Reshaping a nanobody against a four helix bundle protein

The target, a four helix bundle protein from the Parcubacteria group: MDAQKTANSEKYHERLHRVMDEYVHLVYDVSRSFPKEEQYGATSQLRRASLSIILNYVEGYARQRTAVHKNFLEISYGSLKESSYLTTFACSEKWLLKNDLAHLQVLEGEIGAMLWGILRNM

The starting nanobody: QVQLVESGGGLVQAGDSLRLSCAASGLISDIQRMGWFRQAPGREREFVASIHVSIGSTYGTDSVKGRFAISRDNAKNTMYLQMNSLKPEDTAVYYCAARLKSTTDPEFGYWGQGTQVTVSS

The two are predicted to dock like this:
Amino acid sequence: MDAQKTANSEKYHERLHRVMDEYVHLVYDVSRSFPKEEQYGATSQLRRASLSIILNYVEGYARQRTAVHKNFLEISYGSLKESSYLTTFACSEKWLLKNDLAHLQVLEGEIGAMLWGILRNM
Amino acid sequence: QVQLVESGGGLVQAGDSLRLSCAASGLISDIQRMGWFRQAPGREREFVASIHVSIGSTYGTDSVKGRFAISRDNAKNTMYLQMNSLKPEDTAVYYCAARLKSTTDPEFGYWGQGTQVTVSS
């Protein structure tokens, strides 16, 4: 593999990792205001789903076999969809403002597009 | 216990730029999120842009995306709104707002007095 192609792939990977990290931190920040009774409910579920996006992404790149790698990226993509529903649900419950949801949705869309870009070429 | 003071408004021509400032004082270590809102005559106050203070993550509405940029100078405890390619429909009173970490209310609880931006055609 030539050095330029490897360097470009690493920049794509670094960017996606950075956006996933930003998203998870934002979820943890906004979920601080969720009702206390949701501590082991929606708050826990959202935080777990959002963290699973980056954790499965990272684990996929640690695997040697392409089919196994792809499976982890598909799980990452599924976790993104779970997280997206939960943020929308939180907004419908008025635990999040619409502008906070819109902020999260921009990041969710960017992650989704980049994950799909990887998955469609595997 | 947070005070917010906007500055930088004025009268400009369409296509011009302005930079608004919002200086924060008081219990500023507890600020979770800061934002800009605007209110044109006869309209409801609307969200423009926000920044999450600790992580630096920013968001702006579609109508200002690509034209306005929100930023913060942590050392000066000052938030900025850089407004480029101004249009007559951007004419409004612009308000700075803040939300604390310690509240369970998602709404912004602290507001400045506003600064007028007028964009003539």

The site spans two target helices and a loop. The binder's CDR1 and CDR2 meet helical residues such as E22, L26, D29, D100 and H103, while its CDR3 rests on loop residues W95 and L97. Numbering is sequential along each chain. All structures and binding effects here are computed, and none is measured.

Each round makes one or two swaps in the reference, the best design so far.

Round one swaps Q to R at position 32 and S to Q at position 57, with a large predicted loss. In the reference, Q32 hydrogen bonds to target D29, and S57 to target E22 and H103. Longer side chains may disrupt these bonds, but the variant cannot be placed reliably, and neither swap can be singled out.

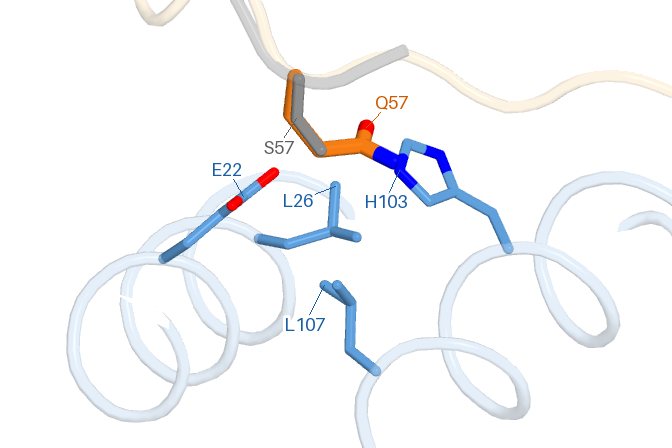
S to Q at position 57, overlaid on the earlier pose, with the old side chain gray, the new one orange, and target E22, L26, H103 and L107 blue. Throughout, dashed lines are the polar contacts of just the one model drawn; only those that persist from model to model count as bonds in the text.

Round two tries Y to I at position 59 with T to V at position 103, and is predicted to bind far more weakly. Binder Y59 lies against target A102, H103 and V106, whereas the threonine only grazes target S33. Losing the aromatic ring is the likelier cause, though there is no dependable pose to check.

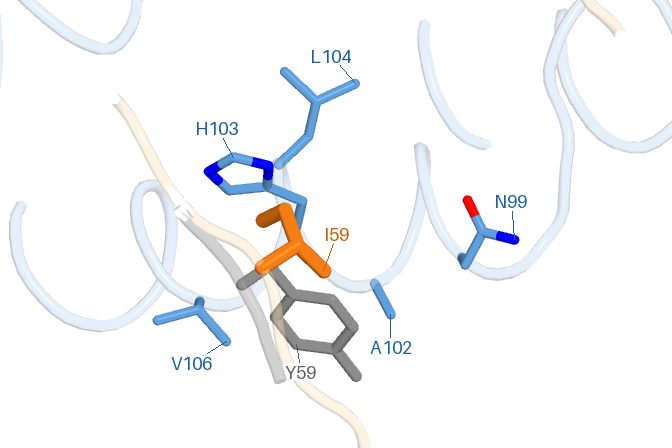
Y to I at position 59, overlaid on the earlier pose, near target A102, H103 and V106.

In round three, Q to N at position 32 and H to W at position 52 bring a predicted gain. Both positions give up hydrogen bonds to target D29, which finds a new partner in binder S54. The histidine packed against target L26, while the broader tryptophan covers L26, D29 and V30. That extra coverage plausibly helps, although the swaps are not tested apart. Both enter the reference.

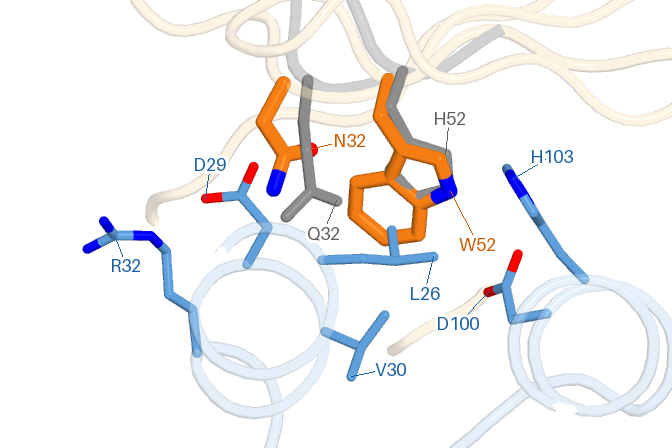
H to W at position 52 and Q to N at position 32, near target L26, D29, V30 and R32.

Round four swaps D to S at position 105, leaving predicted binding about level. The aspartate has no lasting contact, and serine only brushes target S33. Binder P106 also picks up target L96, but the swap is not kept.

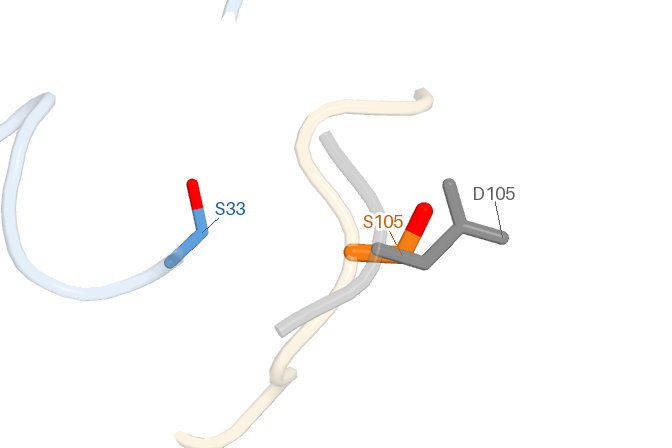
D to S at position 105, near target S33.

Round five pairs S to D at position 57 with Y to H at position 59. The predicted loss is large, and no trustworthy pose emerges. Aspartate would put a negative charge beside target E22, the serine's former partner, and histidine offers less packing surface than tyrosine. Either could be responsible.

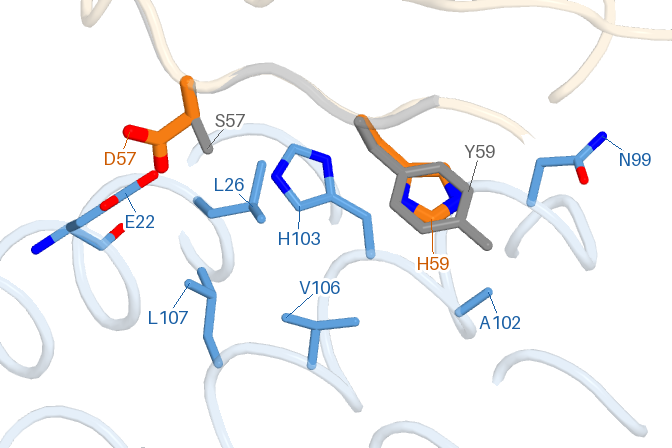
S to D at position 57 and Y to H at position 59, overlaid on the earlier pose, near target E22, H103 and V106.

With R to K at position 33, round six is predicted to bind more tightly. Lysine preserves the salt bridge to target D100 and adds a hydrogen bond to target N99, so its compact charged tip seems to suit this pair better. The reference takes on K33, and its P106 now also reaches target L96.

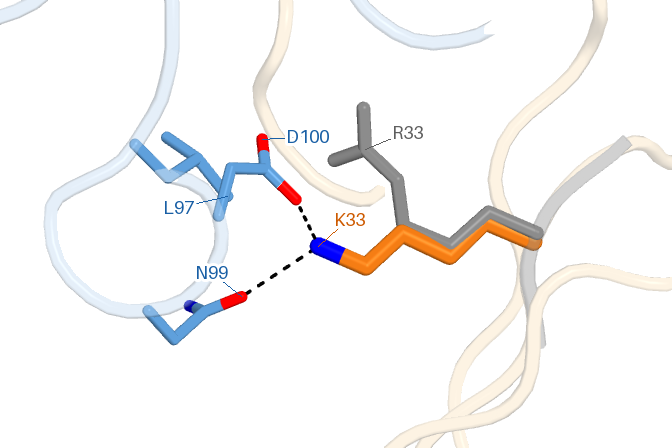
R to K at position 33, near target L97, N99 and D100.

Round seven, W to F at position 52, makes little predicted difference. Phenylalanine still covers target L26, D29 and V30 and adds H103, while the hydrogen bond to D29 passes from binder S54 to binder N32. Either hydrophobic ring appears to serve, and tryptophan stays.

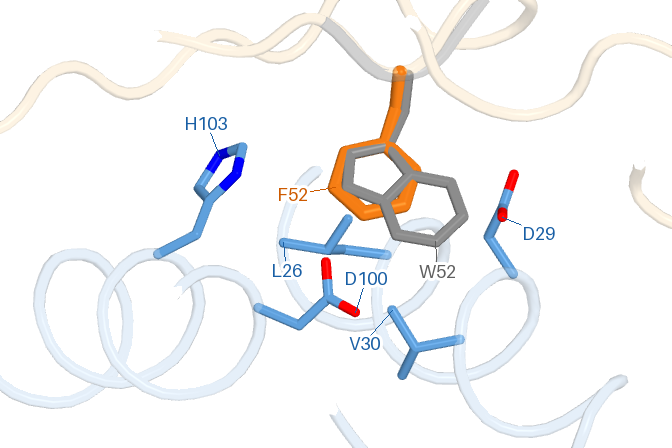
W to F at position 52, near target L26, D29, V30 and H103.

Round eight combines I to M at position 55 with T to S at position 104, and predicted binding holds steady. Methionine keeps target H25 but loses L26, and serine retains only the first of threonine's faint contacts with target S33 and F34. The reference is unchanged.

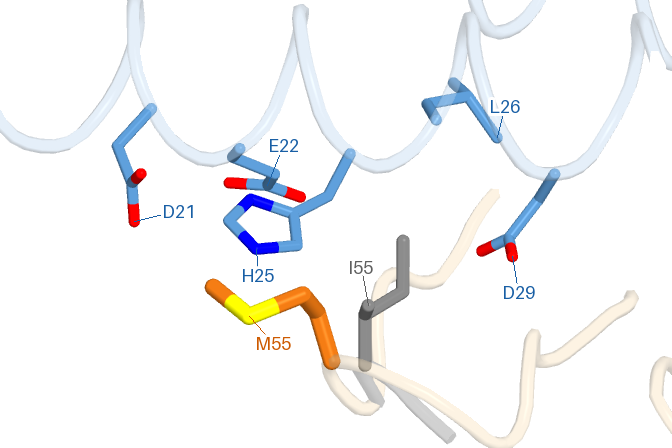
I to M at position 55, near target H25 and L26.

Round nine swaps S to G at position 57 and is predicted to bind much worse. Without the serine hydroxyl, the hydrogen bonds to target E22 and H103 vanish, and binder P106 also slips off target L96. This lone swap suggests that a small hydroxyl linking the two helices matters, which fits the earlier variants carrying glutamine or aspartate here.

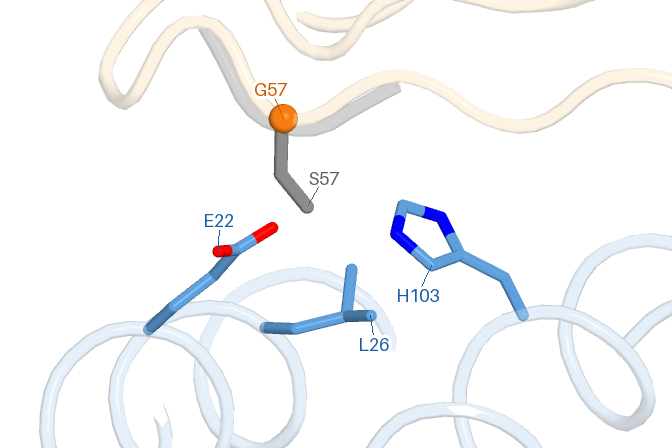
S to G at position 57, near target E22, L26 and H103.

In round ten, S to R at position 54 and T to S at position 104 yield a predicted gain. Arginine replaces the hydrogen bond to target D29 with a salt bridge, while position 104 remains at the fringe. The charge pairing is the likelier source, since the same swap at 104 was part of the neutral eighth round. Both are carried forward.

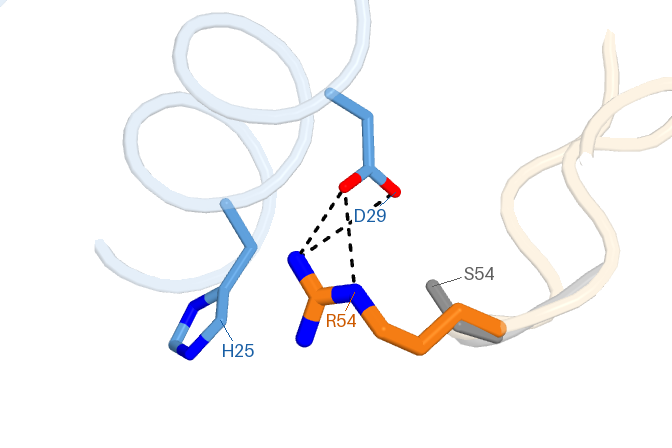
S to R at position 54, near target H25 and D29.

Round eleven makes T to S at position 103 and D to S at position 105, with essentially no predicted change. Threonine skims target R32 and S33, the aspartate has no steady partner, and both serines merely skim S33. Binder R99 loses a salt bridge it has by now formed with target D100, at no evident cost. Neither swap is kept.

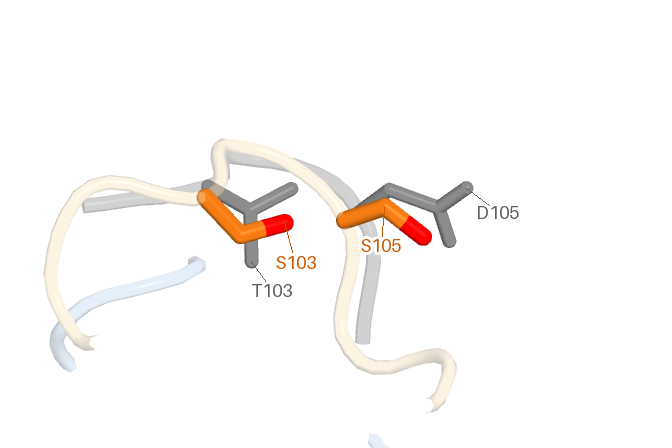
T to S at position 103 and D to S at position 105, with no target residue close enough to draw.

Round twelve tries D to S at position 105 alone on the current reference, and is predicted to bind about as well. Serine again adds a glancing contact with target S33, while binder E107 leaves target L97. The aspartate remains.

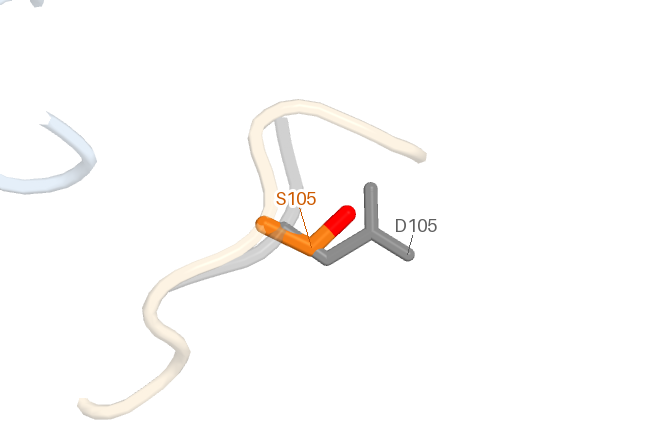
D to S at position 105, with no target residue in drawing range.

Round thirteen swaps P to M at position 106 and gives a predicted loss. Methionine touches target W95, L96 and L97 as proline does, but binder E107 and F108 both lose their packing against L97. Proline's rigid ring may hold these neighbours in place.

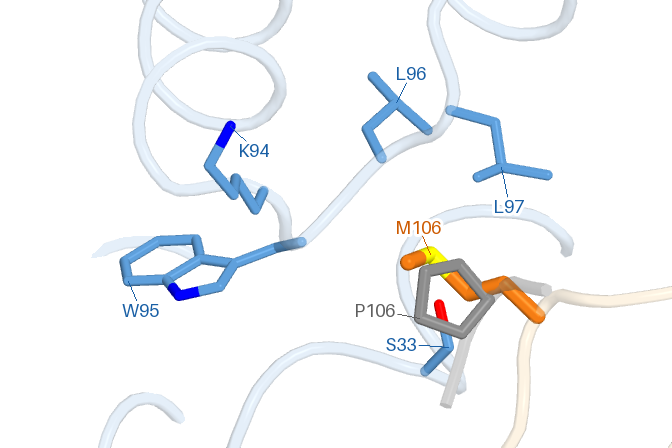
P to M at position 106, near target W95, L96 and L97.

In round fourteen, T to S at position 103 is predicted to be neutral. Slight contacts with target R32 and S33 shrink to S33 alone, so the lost methyl group seems to matter little. The reference keeps threonine.

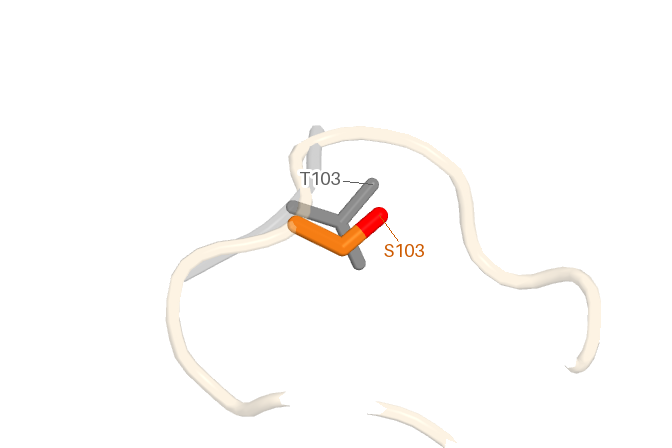
T to S at position 103, with no target residue near enough to show.

Round fifteen, P to R at position 106, is predicted to bind far more weakly. Arginine hydrogen bonds to the backbone of target K94 and keeps L97, but abandons W95 and L96. Binder E107 and F108 again come off target L97. A charged side chain on this hydrophobic patch probably compounds the loss of proline's shape.

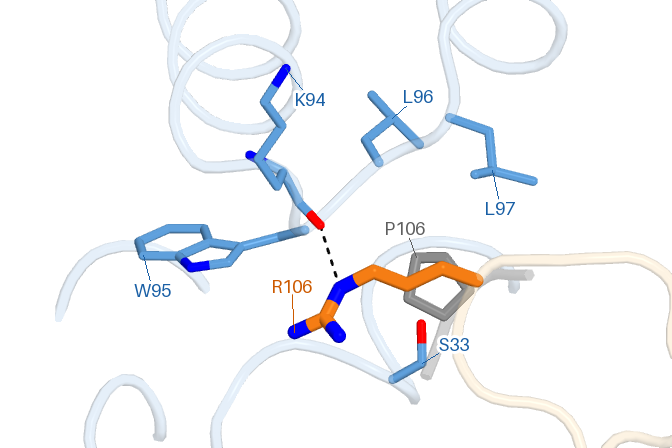
P to R at position 106, near target K94, W95, L96 and L97.

The best design is the reference from round ten. It carries N32, K33, W52, R54 and S104, has a confidently modelled interface, and is predicted to bind far better than the start.

Its sequence: QVQLVESGGGLVQAGDSLRLSCAASGLISDINKMGWFRQAPGREREFVASIWVRIGSTYGTDSVKGRFAISRDNAKNTMYLQMNSLKPEDTAVYYCAARLKSTSDPEFGYWGQGTQVTVSS

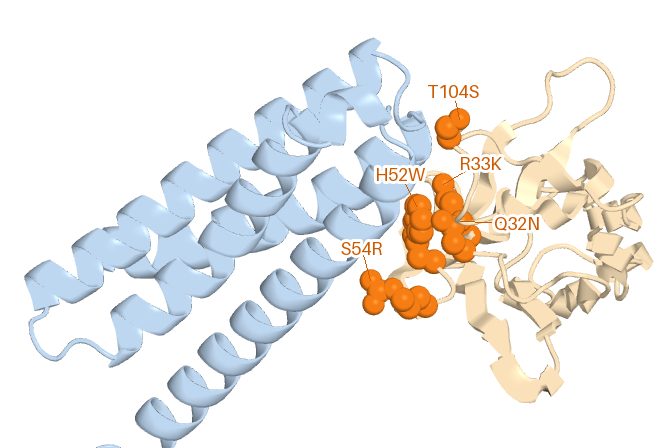
The final complex, with the target pale blue, the binder pale orange, and side chains that differ from the start as orange spheres.

For this target, the predictions favor positive side chains opposite two aspartates, with binder K33 at target D100 and binder R54 at target D29. They favor a hydrophobic aromatic ring, W or F, at binder position 52 over target L26 and V30. They also favor keeping the small hydroxyl of binder S57 between target E22 and H103, binder P106 on the target's W95 to L97 patch, and probably binder Y59 against target A102, H103 and V106. The swaps to avoid are glycine at 57, probably bulky or acidic residues there too, and long flexible side chains at 106. Binder positions 103 to 105 lie at the rim, where serine appears to change little.